Mutations at the interface of an antibody Fv with a Mesorhizobium DUF982 domain-containing protein

Target sequence: MPLRWFNPPVYVKTDRPGFRLGISRIDTAAEELLKWSNRGPKWRLAAEACLTAMDGKMPTNDFRVLFEDAAEEEEMLLPD

Starting Fv: VH: QVQLVQSGAEVKKPGASVKVSCKGSGYTFKSHLLHWVRQAPGQRLEWIGEIFPAISFAKYNQKFKGRVTLTVDISASTAYMELSSLRSEDTAVYYCARDKGFATIVIWGQGTLVTVSS VL: DVVMTQSPLSLPVTPGEPASISCRSSQSLSFNEGENALNWYLQKPGQSPQLLIYGGSNRASGVPDRFSGSGSGTDFTLKISRVEAEDVGVYYCMQDLKIPDTFGQGTKVEIK

Predicted starting complex, target first:
Amino acid sequence: MPLRWFNPPVYVKTDRPGFRLGISRIDTAAEELLKWSNRGPKWRLAAEACLTAMDGKMPTNDFRVLFEDAAEEEEMLLPD
Amino acid sequence: QVQLVQSGAEVKKPGASVKVSCKGSGYTFKSHLLHWVRQAPGQRLEWIGEIFPAISFAKYNQKFKGRVTLTVDISASTAYMELSSLRSEDTAVYYCARDKGFATIVIWGQGTLVTVSS
Amino acid sequence: DVVMTQSPLSLPVTPGEPASISCRSSQSLSFNEGENALNWYLQKPGQSPQLLIYGGSNRASGVPDRFSGSGSGTDFTLKISRVEAEDVGVYYCMQDLKIPDTFGQGTKVEIK
């Protein structure tokens, strides 16, 4: 299957001090969503969009906006 | 029609492991979270964890960390739950359950009784 | 973990009468205007659970309209407007806002 990419990356916190994780792929974003504990409204929108984007039925940058919102909701979002 | 069909009942001794299978049909297996939930006799339902088959990524209830492993075989549309180091308090009915997508458990398997006794 | 507390734990009913089951969470399940991460399941005798209500108040497909869910935040109610014999079983509330998902103790509804 072709990989689905977006730019610029969404940067999120890690468990290692001084490091950030740049997320640019739909499948990597899905893994991050599933690691998070809060399943609030932005998480739910990003999770559903993740399926649509993996199928190529959503522009990857539209998914990026939803994923960034979910990261902010989880308090994981970092500035680029 | 959407169905989840689980493997049959198991009797195990303490310290052993058990692997329960869950075969999904009537839907796109890789596109839905699959949950595992258990119910010990006279106790409430207890969430064990979930797996997203499309990326083979599992999230576990910390209560079971280190003893449970969730896996999938997408080509067989089958999920597996393996629970190790069994104790008598692990005696329960184990359910697999399909999410609507990512947020709501909708469809449950028939359950698999696992009995742990000496 | 979010603690879910149901009452009553046992609810004997006469067919045709209403029934009401309460569920309270240790923290708010409200995540958006009018949206709550609260589901209701029925486990009939000898069967696996089945979804009745999701999102606090939305009936699942095929669920009769005598079942309704209400409430928000930390307090939720499942109502059965006219109990039928097929409605016997154990009712569970469940939250899916925060991992791990957690269930209430169950409310056993039975015909007296």
């Amino acid at each position: 299957m072709p990989l689905r990419w977006f730019n610029p990356p969404v940067y999120v916190k890690t468990d290692r001090p001084g490091f950030r994780l740049g997320i640019s792929r739909i499948d990597t974003a899905a893994e991050e969503l599933l690691k998070w504990s809060n399943r609030g409204p932005k998480w739910r929108l990003a999770a559903e969009a993740c399926l649509t984007a993996m199928d190529g039925k959503m522009p990857t940058n539209d998914f990026r906006v939803l994923f960034e919102d979910a990261a902010e909701e989880e308090e994981m979002l970092l500035p680029d | 029609q959407v169905q989840l069909v689980q493997s049959g009942a198991e009797v195990k001794k303490p310290g052993a492991s058990v692997k329960v299978s869950c075969k999904g049909s009537g839907y796109t297996f890789k596109s839905h979270l699959l949950h595992w939930v258990r119910q010990a006799p006279g106790q409430r339902l207890e969430w064990i964890g979930e797996i997203f088959p499309a990326i083979s990524f599992a999230k576990y209830n910390q209560k079971f960390k280190g003893r449970v492993t969730l896996t999938v075989d997408i080509s067989a549309s089958t999920a597996y739950m393996e629970l190790s180091s069994l104790r008598s308090e692990d005696t329960a009915v184990y359910y697999c359950a399909r999410d609507k997508g990512f947020a709501t458990i909708v469809i449950w398997g028939q359950g698999t009784l696992v009995t742990v006794s000496s | 973990d979010v603690v879910m507390t149901q009452s009553p734990l046992s609810l004997p009913v006469t067919p045709g009468e209403p029934a009401s089951i309460s569920c309270r969470s240790s923290q708010s399940l409200s995540f958006n205007e009018g949206e709550n991460a609260l589901n209701w399941y029925l486990q009939k005798p000898g069967q696996s659970p089945q979804l009745l209500i999701y999102g606090g108040s939305n009936r699942a497909s095929g669920v009769p309209d005598r079942f309704s869910g209400s409430g928000s935040g930390t307090d939720f109610t499942l109502k059965i407007s006219r109990v039928e014999a097929e409605d016997v079983g154990v009712y569970y509330c469940m939250q899916d806002l925060k991992i791990p998902d957690t269930f209430g103790q169950g409310t056993k509804v039975e015909i007296k």

The site on the DUF982 protein comprised helical residues from Asp27 to Lys35 and from Pro41 to Asp55, and the loop between them. Binder residues are marked HC (heavy chain) or LC (light chain), and unmarked residues are the target's. Numbering is sequential along each chain. All structures were predicted, and each effect came from comparing modelled interfaces, not from measurement.

The first mutant combined LC Phe31→His and LC Lys98→Ser. The phenylalanine had rested against Gly40, Pro41 and Arg44, while the lysine grazed Ser37 and Asn38. The pair weakened predicted affinity and was dropped. The histidine lost Arg44, a possible cause, although the serine could also have contributed.

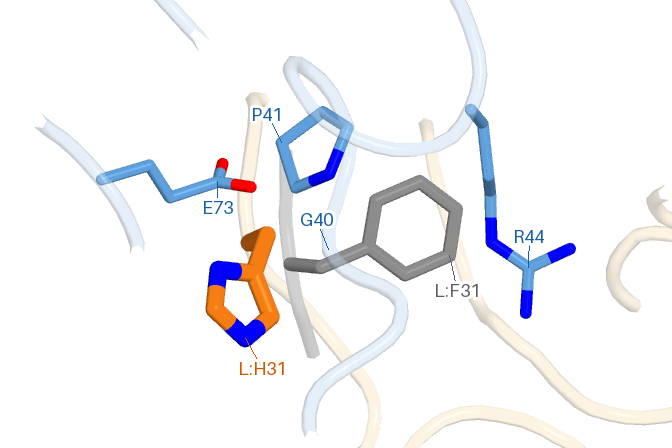
LC Phe31→His, with the old side chain gray, the new one orange, and target Gly40, Pro41, Arg44 and Glu73 blue. Only one of the repeated predictions is pictured each time, with dashes for its possible hydrogen bonds; the description keeps to bonds found in a majority of the models.

HC Ile55→Tyr replaced a side chain lying against Asp27, Ala30 and Glu31. The prediction classed it as strongly affinity-reducing. No reliable binding arrangement emerged, so crowding by the larger ring remained a conjecture.

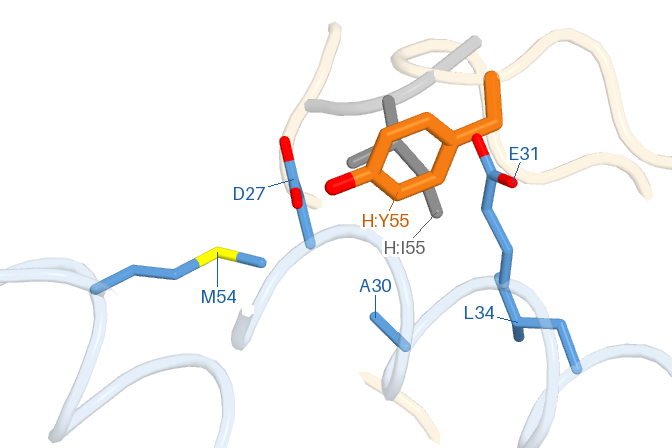
HC Ile55→Tyr with target Asp27, Ala30, Glu31, Leu34 and Met54.

HC Ser31→Ile altered a residue that only brushed Leu51. Modelled with the target, the mutant appeared to bind more weakly than the starting design. Isoleucine made no firmer contact, so it may have added nonpolar surface without burying it.

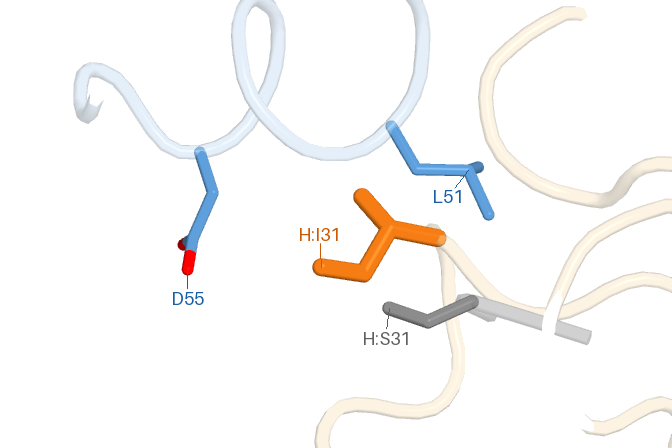
HC Ser31→Ile with target Leu51 and Asp55.

HC Ser31→Asn, again beside Leu51, was paired with LC Leu97→Trp, where the leucine had formed a backbone hydrogen bond with Arg39. Together they pushed predicted binding upward, giving the best design so far. Tryptophan kept the bond and added contacts with Gly40 and Pro41, while LC Phe31 left Gly40. Wider loop coverage may have helped, but neither mutation was tested alone.

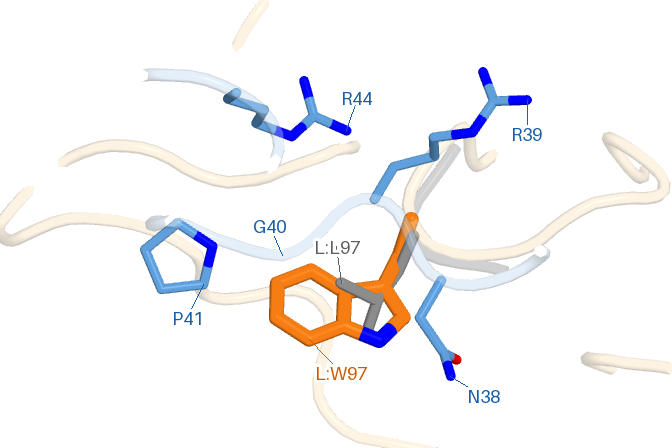
LC Leu97→Trp with target Asn38, Arg39, Gly40, Pro41 and Arg44.

Next came HC Phe52→Leu and HC Ala103→Gly. The phenylalanine had contacted Leu34 and Leu51, and the alanine just reached Arg44. Computed affinity was conserved, and the pair was not kept. Leucine retained both contacts, suggesting that a ring was not essential. Elsewhere, HC Lys30 gained a salt bridge to Asp55 and HC Phe102 lost Leu34.

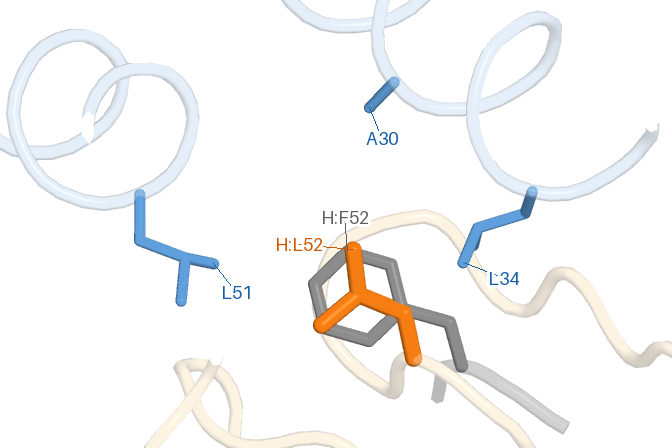
HC Phe52→Leu with target Ala30, Leu34 and Leu51.

HC Phe57→Asp removed a ring that lay across Glu31, Leu34 and Lys35. Predicted binding was greatly diminished. The complex could not be modelled with confidence, but a short acid would plausibly suit neither nonpolar Leu34 nor acidic Glu31.

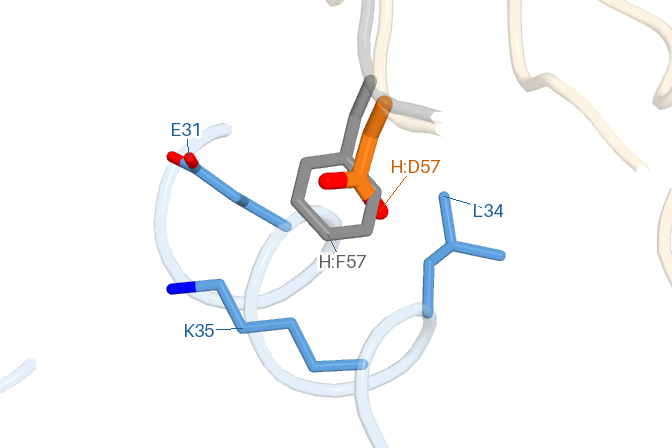
HC Phe57→Asp with target Glu31, Leu34 and Lys35.

LC Phe31→Leu changed a residue then touching Pro41 and Arg44. It improved predicted affinity and was carried forward. Leucine held both contacts and reached Gly40, and HC Ala103 settled against Arg44. The smaller nonpolar side chain probably fitted the start of this helix better.

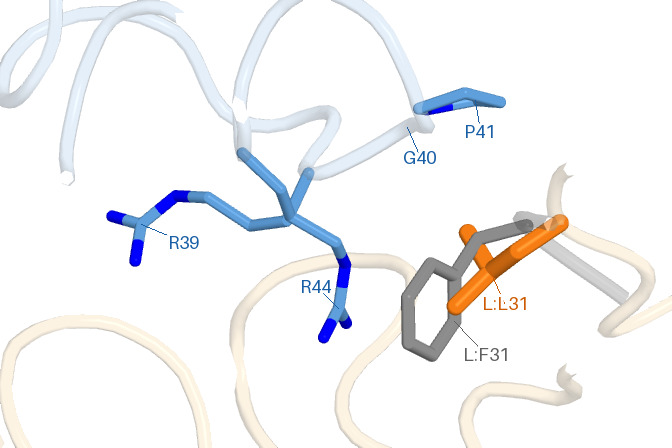
LC Phe31→Leu with target Arg39, Gly40, Pro41 and Arg44.

LC Glu35→Asp accompanied the reversion LC Trp97→Leu. The glutamate had no stable contact, whereas the tryptophan now met Asn38 and Gly40. The mutant was computed to be affinity-neutral and was not adopted. Leucine kept only the backbone bond to Arg39, which cast doubt on how much the tryptophan ring contributed.

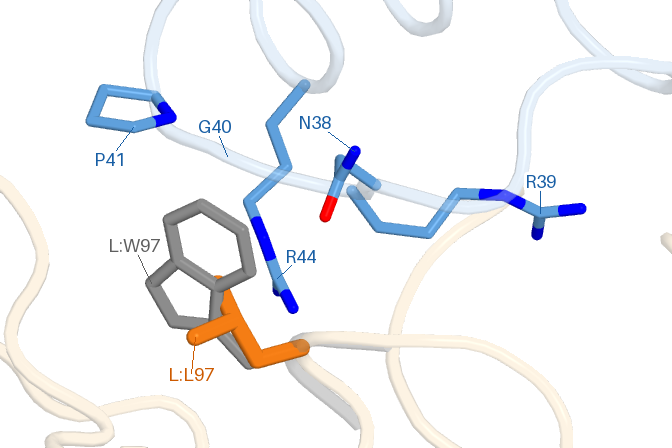
LC Trp97→Leu with target Asn38, Arg39, Gly40, Pro41 and Arg44.

HC Asn31→Phe was combined with HC Phe57→Ile. The asparagine had touched Leu51, and the original phenylalanine Glu31, Leu34 and Lys35. In the model, this mutant seemed a weaker binder. HC Phe31 shifted to Met54, which HC Phe52 also reached, while the isoleucine lost Lys35. That loss may have mattered, though either mutation could have been responsible.

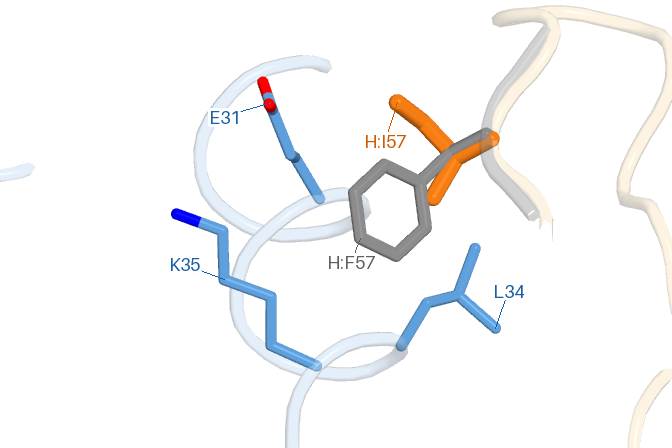
HC Phe57→Ile with target Glu31, Leu34 and Lys35.

HC Lys30→Thr and HC Gly101→Ser replaced residues without lasting target contacts. They raised predicted binding, and the mutant became the best design so far. The serine lightly touched Ala47, Glu48 and Leu51, while the threonine made no stable contact. HC Phe52 gained Met54, and HC Ala103 lost its packing with Arg44. These small shifts did not clearly explain the gain.

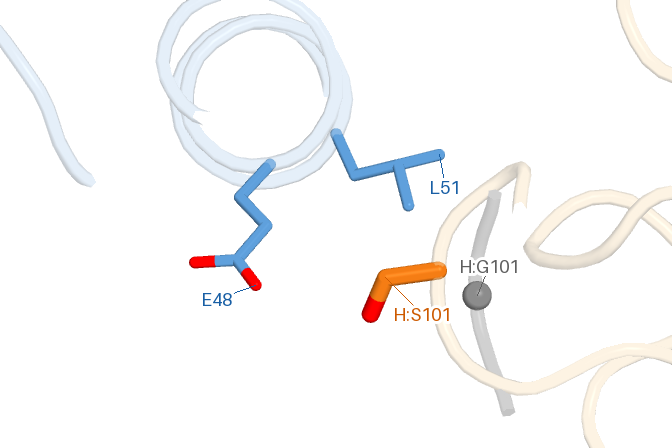
HC Gly101→Ser with target Glu48 and Leu51.

LC Asn32→Asp placed a charge at a position resting on Pro41. It gave a computed affinity that was about unchanged, and asparagine was retained. The similarly shaped aspartate also met Pro41, suggesting that this contact was indifferent to the added charge.

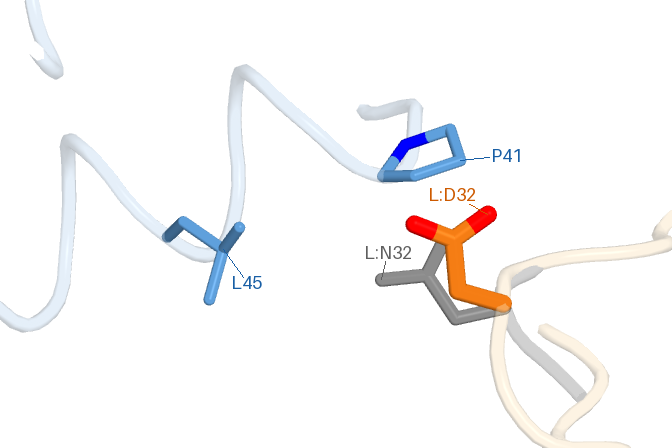
LC Asn32→Asp with target Pro41 and Leu45.

HC Leu33→Asp replaced a nonpolar partner of Leu34. Modelled binding was sharply reduced. Aspartate made no lasting contact, HC Phe52 lost Met54, and HC Phe57 lost Glu31. HC Lys59 exchanged its bond to the Lys35 backbone for bonds to those of Leu34 and Trp36, and approached the like-charged Arg39. A charge in this hydrophobic cluster probably unsettled its neighbours.

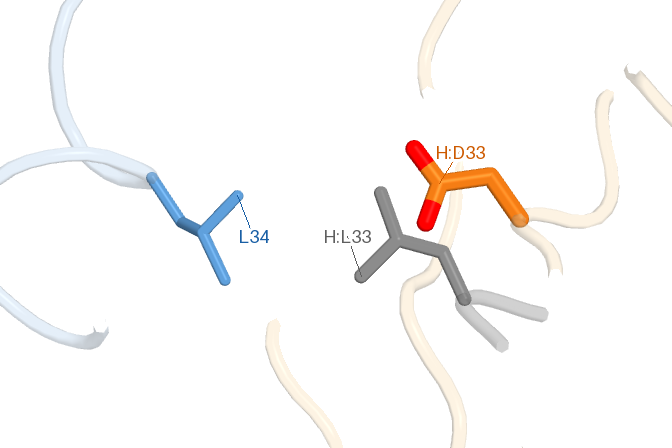
HC Leu33→Asp with target Leu34.

HC Phe52→Gly and LC Asp96→Gly removed, respectively, a ring covering Leu34, Leu51 and Met54 and a carboxylate paired with Arg44. They greatly weakened predicted affinity. The packing and the salt bridge both vanished, although LC Gly96 kept a backbone hydrogen bond to Arg44. The cost of each loss could not be separated.

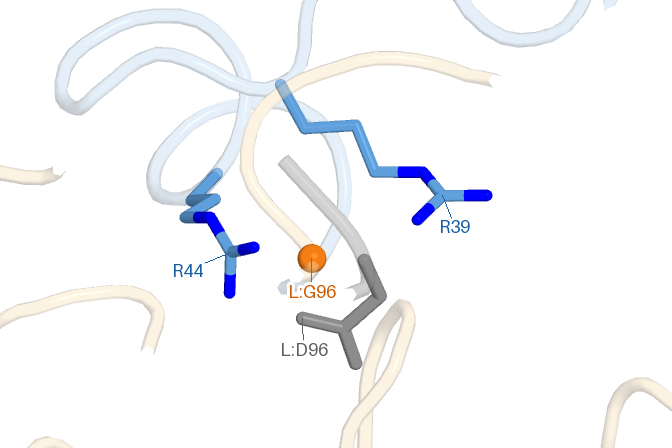
LC Asp96→Gly with target Arg39 and Arg44.

HC Asn31→Tyr came with HC Ile55→Leu. The asparagine had skimmed Leu51 and Asp55, and the isoleucine sat against Asp27, Ala30 and Glu31. The prediction classed the pair as affinity-reducing. Tyrosine made fuller contact with Leu51, but leucine lost Asp27. Isoleucine's branching may have fitted better, though the tyrosine could not be cleared.

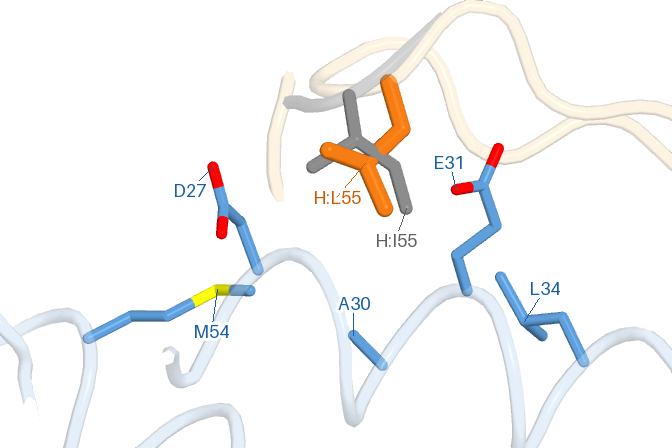
HC Ile55→Leu with target Asp27, Ala30, Glu31, Leu34 and Met54.

LC Leu31→Glu changed the side chain spanning Gly40, Pro41 and Arg44. The modelled mutant appeared to bind less well. Glutamate kept only Pro41 and lay near Glu73, and neighbouring LC contacts shifted. Lost packing and repulsion between the acids were the likely causes.

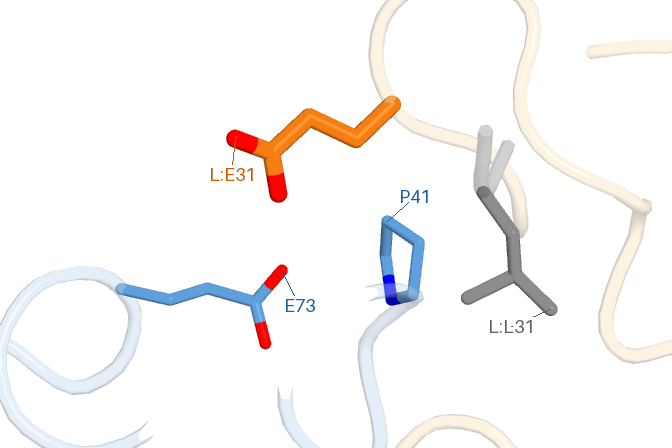
LC Leu31→Glu with target Pro41 and Glu73, the old binder superimposed on the new pose.

HC Phe102→Asn was paired with LC Ile99→Leu. The ring had nestled among Leu34, Trp43, Ala47 and Leu51, while the isoleucine touched Ser37 and Arg39 and shared a backbone bond with Ser37. The pair pushed predicted binding downward. Leucine preserved its predecessor's contacts, but asparagine turned to Arg44 and Glu48, hydrogen bonding with both. Those bonds probably did not repay the lost hydrophobic packing, although the mutation was not isolated.

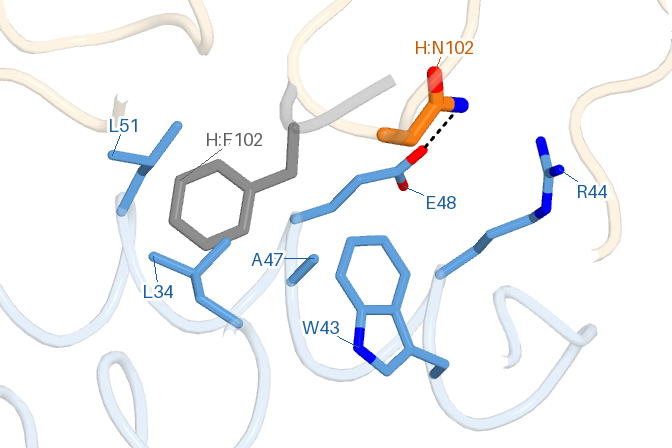
HC Phe102→Asn with target Leu34, Trp43, Arg44, Ala47, Glu48 and Leu51.

HC Phe57→Trp enlarged the ring over Glu31, Leu34 and Lys35. Computed affinity was compromised. Tryptophan kept these partners, but HC Phe52 lost Met54, HC Phe102 lost Leu34, and HC Lys59 stopped packing against Lys35. The extra bulk seemingly displaced its neighbours.

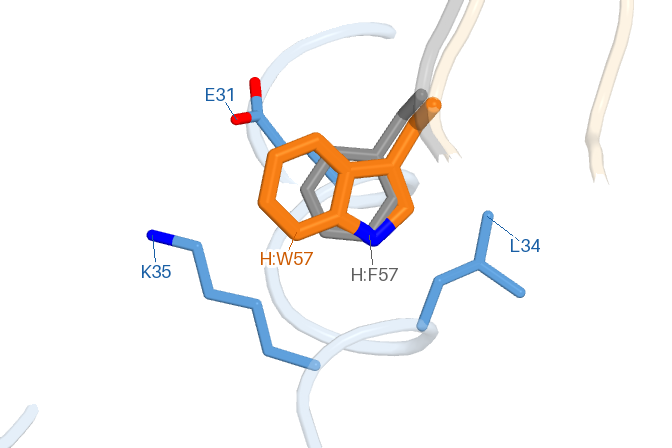
HC Phe57→Trp with target Glu31, Leu34 and Lys35.

HC Phe52→Val and HC Ile55→Val shortened one side chain touching Leu34, Leu51 and Met54 and another touching Asp27, Ala30 and Glu31. Predicted binding was severely diminished. The valines retained only Leu34 and Glu31, respectively, and HC Leu33 and HC Phe57 both lost Leu34. Together, the valines were probably too small to support the cluster.

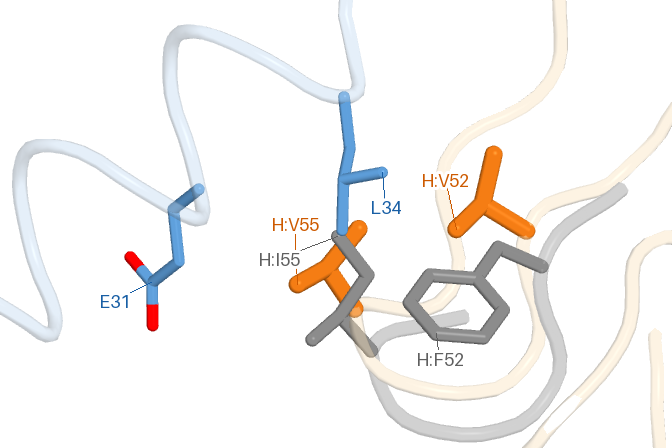
HC Ile55→Val and HC Phe52→Val with target Glu31 and Leu34, the old binder superimposed on the new pose.

The best design overall carried HC Lys30→Thr, HC Ser31→Asn, HC Gly101→Ser, LC Phe31→Leu and LC Leu97→Trp. It was predicted to bind far better than the starting Fv, with a confidently modelled interface.

Final Fv: VH: QVQLVQSGAEVKKPGASVKVSCKGSGYTFTNHLLHWVRQAPGQRLEWIGEIFPAISFAKYNQKFKGRVTLTVDISASTAYMELSSLRSEDTAVYYCARDKSFATIVIWGQGTLVTVSS VL: DVVMTQSPLSLPVTPGEPASISCRSSQSLSLNEGENALNWYLQKPGQSPQLLIYGGSNRASGVPDRFSGSGSGTDFTLKISRVEAEDVGVYYCMQDWKIPDTFGQGTKVEIK

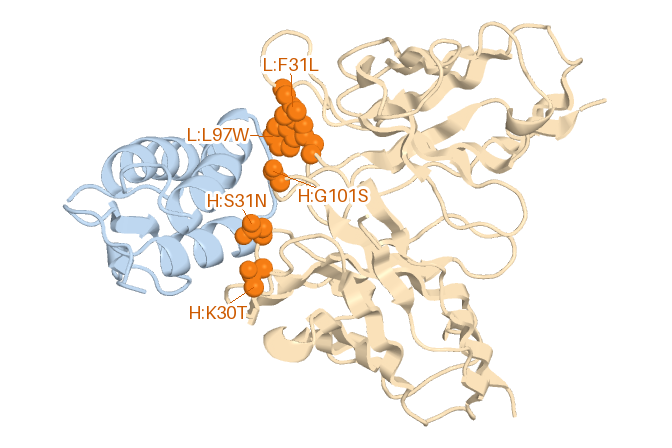
The final complex, with the target pale blue, the binder pale orange and the mutated side chains as orange spheres.

The predictions favored a closely fitted hydrophobic cluster around Leu34 and the adjacent helical surfaces, built from HC Leu33, HC Phe52, HC Ile55, HC Phe57 and HC Phe102. Leucine was tolerated at HC position 52 in a paired mutant, and it was the best residue tried at LC position 31, beside Pro41. The favored design also kept salt bridges from HC Glu50 to Arg39 and LC Asp96 to Arg44, and hydrogen bonds from HC Lys59, LC Trp97 and LC Ile99 to the target backbone, though none of these bonds was tested separately.

Predicted gains came from changes outside the cluster. The models disfavored acids at HC positions 33 and 57 and LC position 31, tyrosine at HC position 55, tryptophan at HC position 57 and isoleucine at HC position 31. Paired mutants also argued, less directly, against very small residues at HC position 52 and a small polar one at HC position 102.